User: The target is a mannose-6-phosphate isomerase-like protein of the cupin superfamily, from Bacillota: MNYYRGISSTDYGPLSFATNVEHETKRNQNFRTALWTGSNLQMTVMCIPVYGEIGIEVHHNTDHILSVKEGQGLVKIGNYVDRLDFQQHLSAGDTIFIPAGVWHNIINSGKSPLRLSSVYAPPAHPRGTVHRTKEEEREGY

The starting design is a 74-residue minibinder: ETLEELMERYPSYGSMMIRYLEANMDYYPANPGEELANSVEEVVEGAYEVADRADPEDAERIRALAEEYEEIFG

Backbone model:
């Protein structure tokens, strides 16, 4: 077995890869699953439970794109952790662009799991990351 | 998946319910043309069910927020 990065049944990077992101996102049952990690960008797919959230976070060196594939959410964005002044409802087909250094959260406002795909540039999570729950998202891991 | 199964998988589910209630009470009064995705009855019942299973501090907060939620949207 290759000991290192790129050993994953679910992270197909950095090789050329074509897939249906809607299918990958909708079949994902984890809070976060890295789908493709390359040198310069990373895509993950996410599932947020009813009444759940991503959790307030910031990526100081990474731009972030979130696309809703199923469900409904409220995005909150701001320049300070305690002041997320921009708020918007999101539904399937919507995409939000979040620059590096900007605080954000997404809350599942719907009746069913909120399913998202996310792109990070540069990568924000280790290659092959799988977080079954929000709590498994630990700093530096 | 049942609420009990969800709360076993997500130990922070009580605090997530708190943020859900707060977010809706912040957003929807400021955006009156938009409708809540879940009925008031469903949310209030769900909040009390979560509170019955949450840590005492979260449970107290959830019940208070559910009353406020019902007052605002009911």
């Amino acid at each position: 077995m290759n000991y290192y990065r790129g050993i994953s049944s679910t992270d197909y990077g950095p090789l050329s890869f074509a897939t249906n992101v809607e299918h990958e996102t909708k079949r994902n049952q984890n809070f976060r699953t890295a789908l493709w990690t390359g040198s310069n960008l990373q895509m993950t797919v996410m599932c947020i439970p009813v009444y759940g959230e991503i959790g307030i976070e910031v990526h100081h060196n990474t731009d972030h794109i979130l696309s809703v594939k199923e469900g409904q959410g409220l995005v909150k964005i701001g320049n300070y952790v305690d002041r997320l002044d921009f708020q918007q409802h999101l539904s399937a087909g919507d995409t939000i662009f979040i620059p590096a250094g900007v605080w954000h959260n997404i809350i599942n406002s719907g009746k069913s799991p909120l399913r998202l795909s996310s792109v990070y540039a540069p990568p924000a999570h280790p290659r092959g990351t799988v977080h079954r729950t929000k709590e498994e998202e630990r700093e530096g891991y | 998946e049942t609420l009990e199964e969800l709360m076993e998988r997500y130990p922070s589910y009580g605090s997530m319910m708190i943020r859900y209630l707060e977010a809706n009470m912040d957003y929807y009064p400021a955006n009156p043309g938009e409708e809540l995705a879940n009925s008031v009855e469903e949310v209030v019942e769900g909040a009390y069910e979560v509170a019955d299973r949450a840590d005492p501090e979260d449970a107290e907060r959830i019940r208070a927020l559910a009353e406020e939620y019902e007052e605002i949207f009911g």

Where does it sit on the target?

Expert: All structures and binding effects described here are computed, not measured. The binder lays its second helix across target loops and strands. Binder Y13, M16, M17 and R19 line the target loop from V50 to E53, Y20 and A23 lie against target I107, and D26 and Y27 reach the target strand around Q87. On the flanks, binder Y10, P11 and S12 meet the target's T133 to E135 region, while binder N38 and E42 meet target K111.

User: What does R9->H + S12->W + E42->V do?

Expert: Predicted affinity is far lower than for the start. Loop residue S12 hydrogen bonds to target E135 through both backbone and side chain, and E42 in helix 3 forms a salt bridge with target K111. The edits remove that hydroxyl and that charge. Either loss could matter, but the variant cannot be placed reliably.

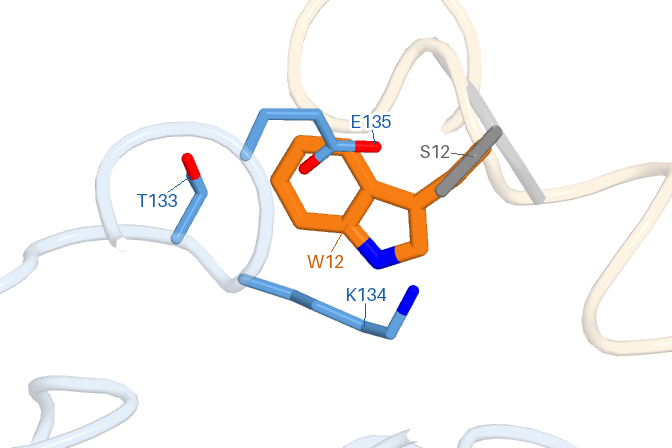
S12->W overlaid on the earlier pose, with the old side chain gray, the new one orange and target T133, K134 and E135 blue. Each close-up shows one of several predicted models, with close polar atoms joined by dashes; the text counts only contacts that most of the models share.

User: And R19->H + N24->W + N38->Q?

Expert: It scores about level with the start, which remains the current lead. H19 replaces the salt bridge to target E53 with a hydrogen bond, W24 reaches target H89 and S109, and Q38 adds a hydrogen bond to target Y51. Binder Y27 loses its hold on target H89, so gains and losses may cancel.

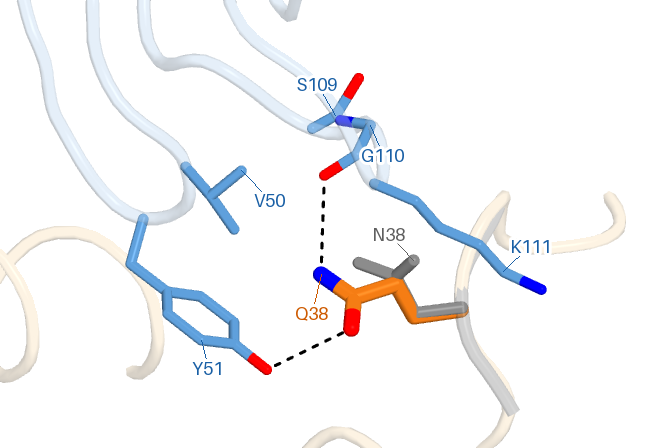
N38->Q beside target Y51, G110 and K111.

User: What about S12->N + A23->Q?

Expert: By the model, this variant is far less likely to bind. N12 still touches target E135 but lacks serine's hydrogen bonds. In helix 2, Q23 hydrogen bonds to target E53, whereas alanine rests on target I107. The whole binder shifts, suggesting that at least one larger side chain fits the original arrangement poorly.

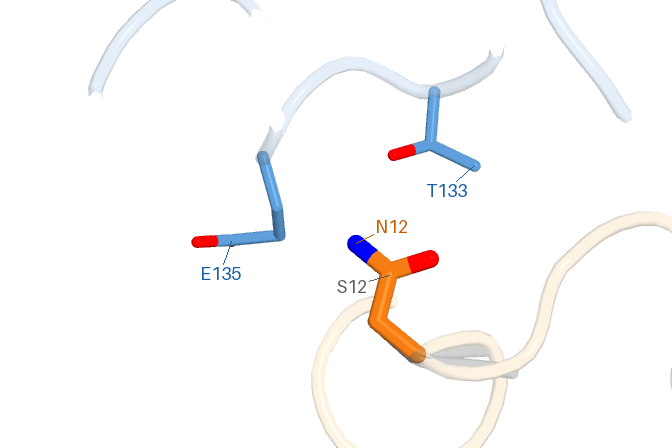
S12->N near target T133 and E135, with the old binder overlaid on the new pose.

User: How does Y13->T + E34->L fare?

Expert: It scores far below the current lead. Y13 lies against target Y51 and hydrogen bonds to the backbone of target V50, a reach threonine probably cannot match. Loop residue E34 only grazes target H89, making the tyrosine the likelier loss, though there is no dependable structure to check.

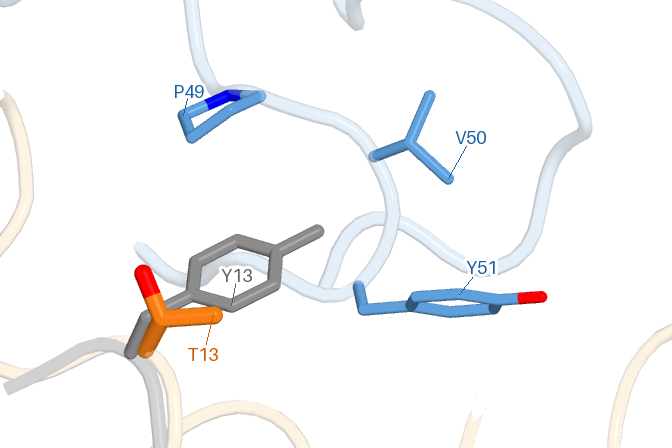
Y13->T overlaid on the earlier pose, beside target P49, V50 and Y51.

User: What happens with Y10->R + M16->E?

Expert: The pair is expected to reduce affinity sharply. Y10 rests on target P49 and T133, and M16 covers target G52 and E53. Both become charged, and glutamate at 16 could repel target E53. That is an inference, since the variant's placement is uncertain.

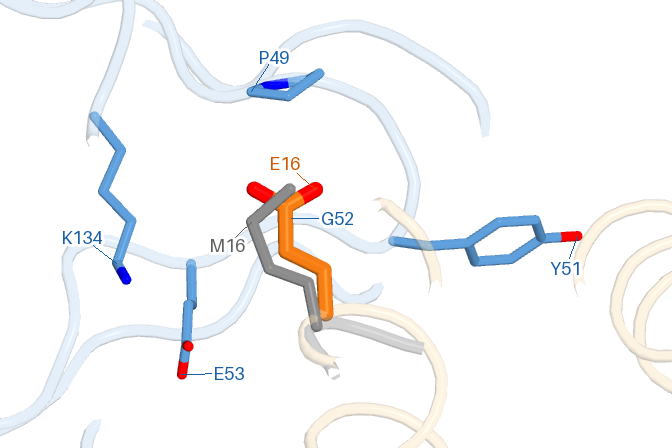
M16->E overlaid on the earlier pose, near target G52, E53 and K134.

User: And Y20->W + Y27->R?

Expert: Predicted affinity is much lower, and no trustworthy pose emerges. Y20 fits among target Y51, I107, N108 and S109, where tryptophan may be too bulky. Y27 spreads over target L74 and Q87 to H89, and flexible arginine may be a poor substitute for its ring.

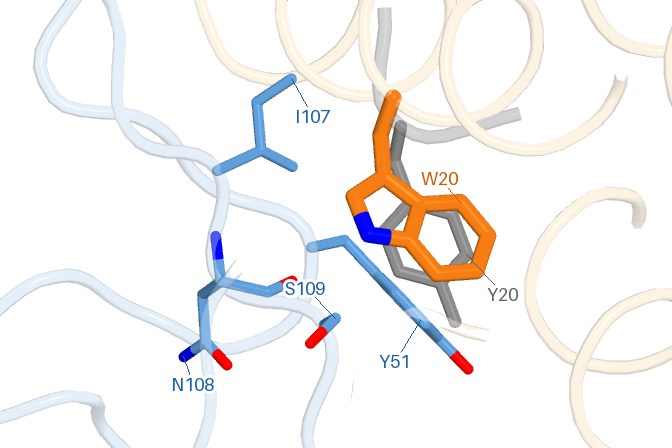
Y20->W overlaid on the earlier pose, among target Y51, I107, N108 and S109.

User: What about R9->H + P11->H + Y27->S?

Expert: This scores far below the current lead. R9 is marginal to the starting interface, P11 leans on target E135, and Y27 hydrogen bonds to the backbone of target H89. Serine keeps a hydroxyl but lacks tyrosine's reach, and losing proline may loosen the loop. The new contacts cannot be assigned.

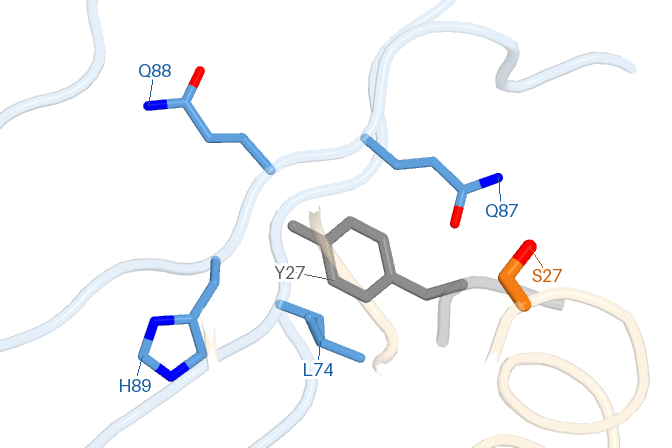
Y27->S overlaid on the earlier pose, by target L74, Q87, Q88 and H89.

User: How about M16->R + A37->T?

Expert: Binding is much less likely, by the model, which finds no convincing placement. Loop residue A37 only skims the target near G110, while M16 lies directly on target G52 and E53. Variants with either charge at 16 fare badly, hinting at a preference for an uncharged side chain, although neither isolates that edit.

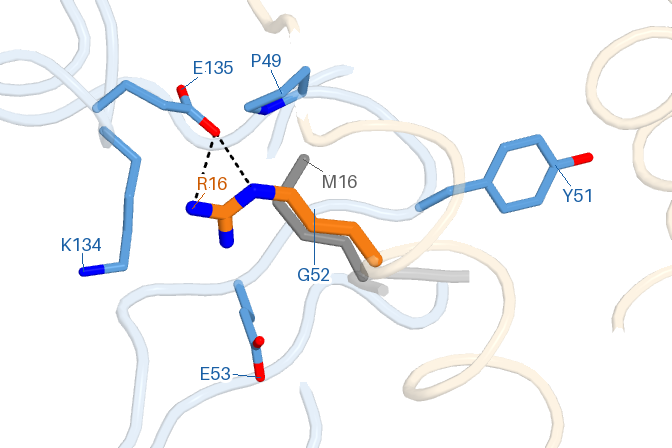
M16->R near target G52, E53 and K134.

User: What does L6->W + R19->L give?

Expert: Predicted affinity is lower. W6 in helix 1 gains contact with target P49 and P113, where leucine hardly reaches. L19 stays against target E53 but cannot form arginine's salt bridge. Leaving that carboxylate beside a nonpolar group may cost more than the added contact returns.

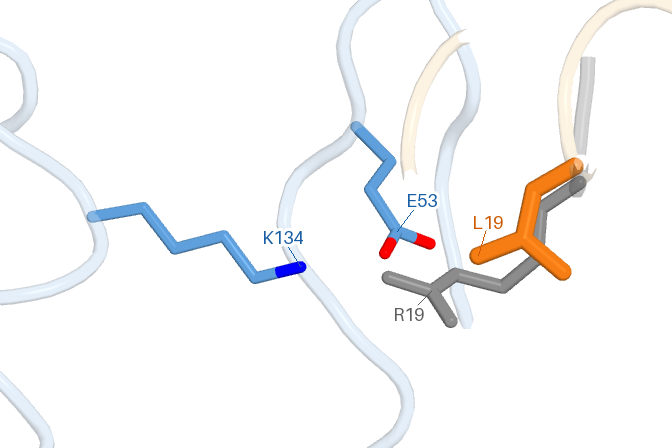
R19->L beside target E53 and K134.

User: And R19->M + N24->H?

Expert: It scores far below the current lead. Methionine also offers target E53 no charged partner, while histidine replaces an asparagine that just brushes target L74. With no reliable pose, the contacts do not explain the size of the drop.

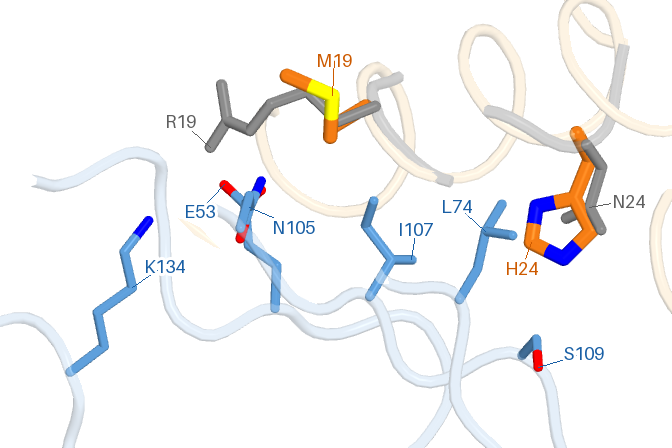
R19->M + N24->H with target E53, L74 and I107.

User: What about R9->H + Y13->L + R19->K?

Expert: These edits are expected to reduce affinity greatly. Lysine keeps the positive charge at 19, but leucine cannot make Y13's hydrogen bond to target V50. That loss is a plausible cause, though the placement is unresolved and the other variants carrying H9 also fare badly.

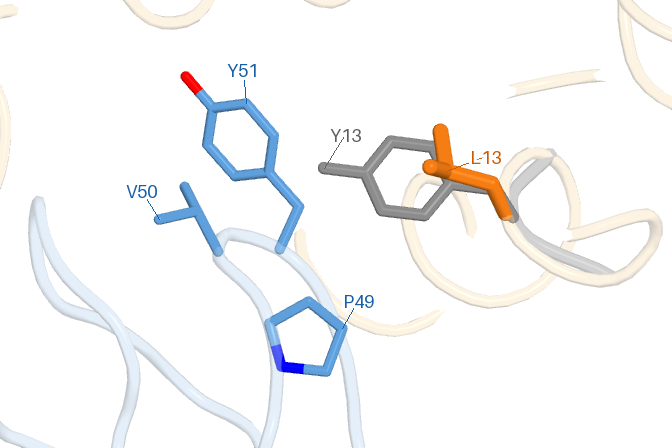
Y13->L overlaid on the earlier pose, beside target P49, V50 and Y51.

User: How does R19->T + A23->V + N38->R fare?

Expert: Predicted affinity is far higher, and this becomes the current lead. T19 hydrogen bonds to target E53 and removes a positive charge close to target K134, probably easing repulsion while keeping a polar partner. V23 extends alanine's contact with target I107 to L74 and K76. In the loop, R38 keeps the hydrogen bond to target G110's backbone and adds one to target Y51, lying against it too.

Elsewhere, binder R9 gains hydrogen bonds to the backbone of target Q29 and R132, while binder Y13 and Y27 lose some packing. No single edit can take the credit.

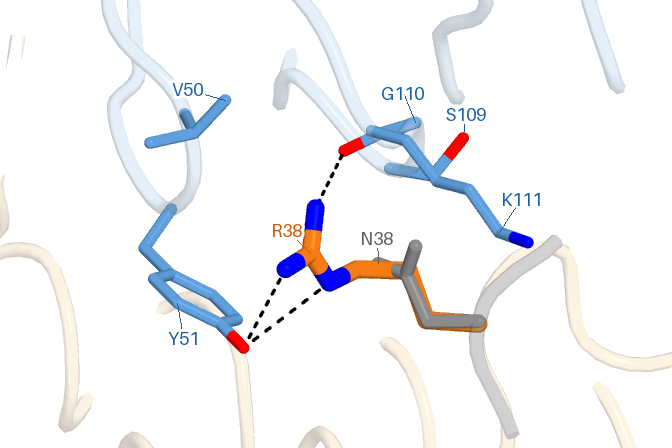
N38->R beside target Y51, G110 and K111.

User: From that design, what does Y10->P + D26->E + Y27->L do?

Expert: It is far less likely to bind, by the model, and has no dependable pose. Proline removes the ring lying on target P49 and T133, and leucine cannot reproduce Y27's hydrogen bond to target H89. D26, now paired with target K76, keeps its charge as glutamate, chemically the mildest change.

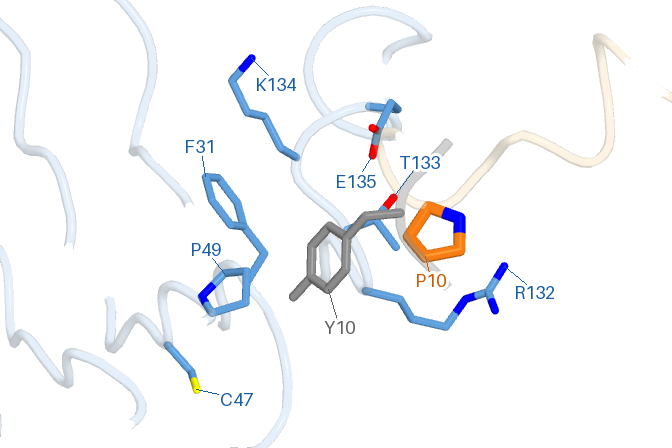
Y10->P overlaid on the earlier pose, near target P49 and T133.

User: And Y13->H + Y27->W?

Expert: This scores far below the current lead, with its position on the target uncertain. Both replacements are aromatic, but neither has the hydroxyl with which the tyrosines can reach the backbone of target V50 and H89. A ring alone seems insufficient at one or both sites.

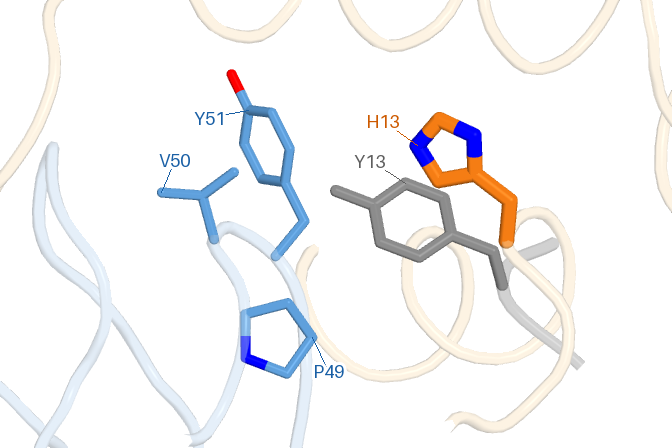
Y13->H overlaid on the earlier pose, beside target P49, V50 and Y51.

User: What about N24->V + D26->E?

Expert: The pair is expected to enhance affinity, and both edits carry forward. E26 keeps the salt bridge to target K76 and the hydrogen bond to target Q87, and its longer chain now rests against that glutamine. V24 only skirts target L74 and I107, and binder R38 loses its bond to target Y51. The gain may reflect better reach or a steadier helix 2, since glutamate suits helices better than aspartate.

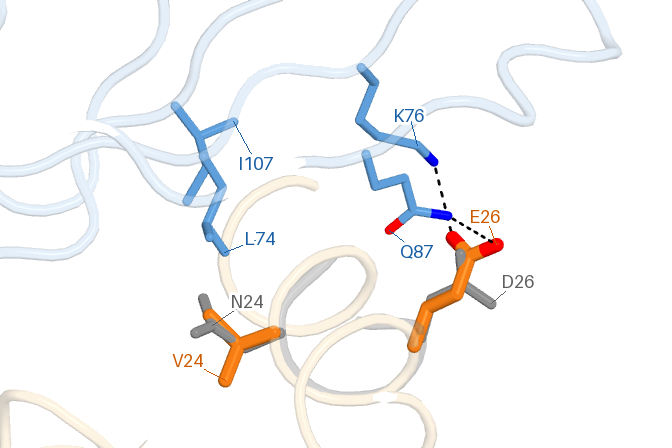
N24->V + D26->E with target L74, K76, Q87 and I107.

User: What happens with L6->K + R9->P?

Expert: Predicted affinity is much lower. Position 6 is peripheral as either leucine or lysine. P9 loses arginine's hydrogen bond to the backbone of target Q29. Proline may also distort helix 1 just before the loop carrying binder Y10 to S12, though the contact changes alone are modest for such a drop.

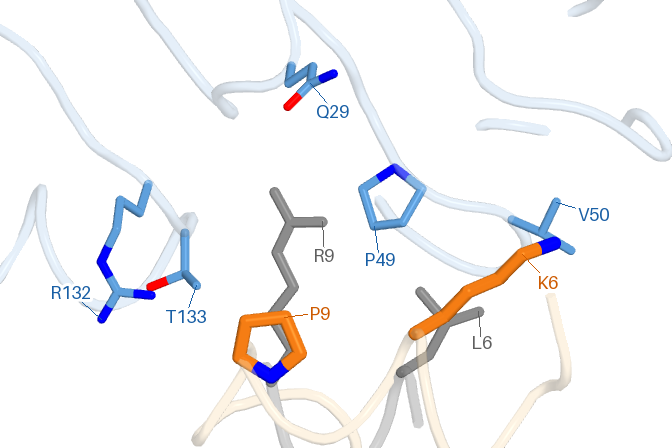
L6->K + R9->P near target Q29, V50, R132 and T133.

User: How about Y27->G + Y28->F?

Expert: It scores below the current lead. G27 makes a backbone hydrogen bond to target Q87 but gives up tyrosine's packing and its bond to target H89. F28 settles on target L74 and Q87, where Y28 has little contact. The neighboring ring appears to compensate only partly.

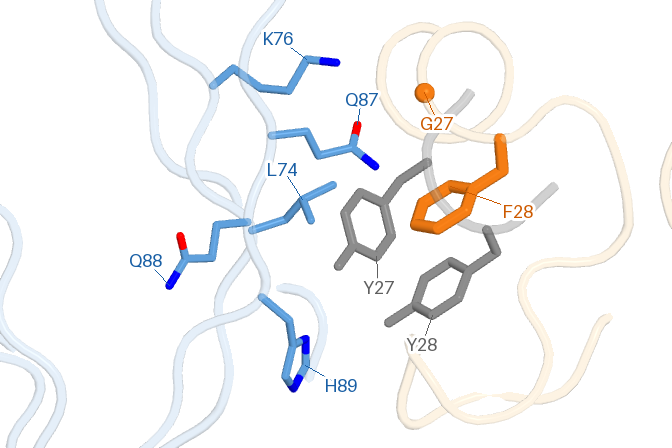
Y27->G + Y28->F by target L74, Q87 and H89.

User: And V23->A + G46->A?

Expert: This variant is more likely to bind, by the model, and becomes the current lead. Position 23 returns to alanine, keeping target I107 but releasing L74 and K76. In helix 3, A46 places a methyl group against target Y51, which glycine scarcely reaches, and may also stabilize the helix. Binder R38 regains its hydrogen bond to target Y51, and Y27 its packing against target H89. Valine at 23 thus seems dispensable, though the two effects are not separated.

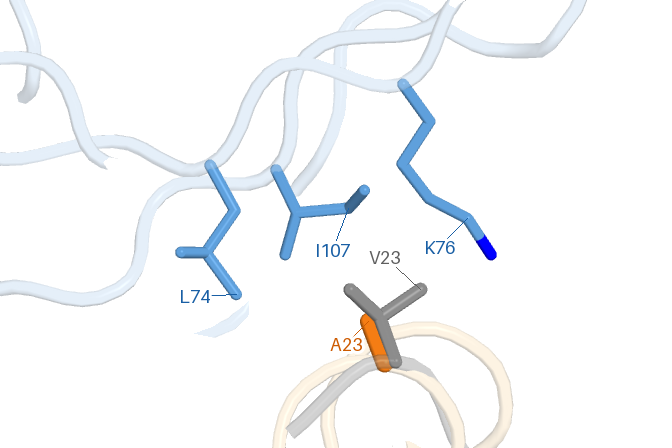
V23->A beside target L74, K76 and I107.

User: What does R9->T + V24->M do?

Expert: It is expected to reduce affinity. The shorter T9 loses the hydrogen bonds to the backbone of target Q29 and R132. M24 reaches target S109, but binder Y20 loses contact with target N108 and S109, so methionine may compete with that ring for space.

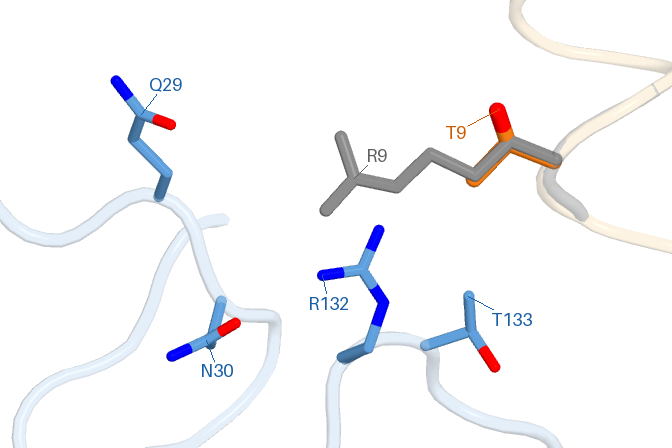
R9->T near target Q29, R132 and T133.

User: Which design is best overall?

Expert: The one carrying R19->T + N24->V + D26->E + N38->R + G46->A. Its predicted affinity is far higher than the start's, and its interface is modelled with confidence.

Its sequence is: ETLEELMERYPSYGSMMITYLEAVMEYYPANPGEELARSVEEVVEAAYEVADRADPEDAERIRALAEEYEEIFG

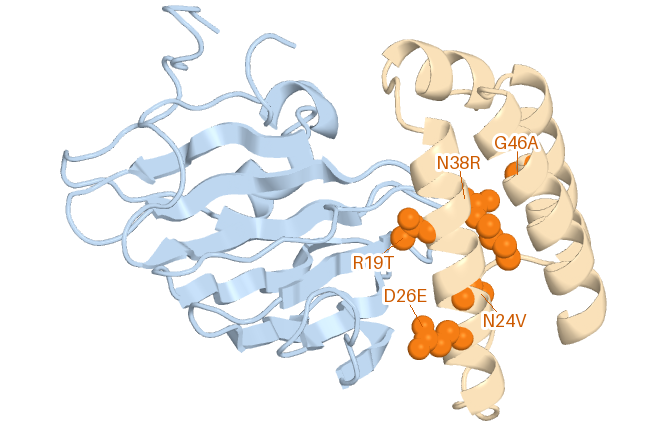
The final complex, with the target pale blue, the binder pale orange and side chains that differ from the start as orange spheres.

User: What does this target want from a binder?

Expert: The predictions favor tyrosines at binder positions 10, 13, 20 and 27. Y10 and Y13 cover target P49, Y20 lies between target Y51 and I107, and Y27 covers target L74 and Q87 to H89, with Y13 and Y27 also bonding to the target backbone. Target Y51 is further surrounded by binder L3, M17, R38 and A46, while a small alanine at 23 suffices against target I107.

Around this core, they favor matched polar partners: serine at 12 for target E135, a neutral hydrogen bonder such as threonine at 19 for target E53, glutamate at 26 for target K76 and Q87, and long arginines at 9 and 38 to reach the backbone of target loops.

They disfavor variants that replace those tyrosines, even with other rings, or that enlarge S12, put a charge at 16, make 19 nonpolar or shorten R9. Because every variant combines edits, each of these preferences remains an inference.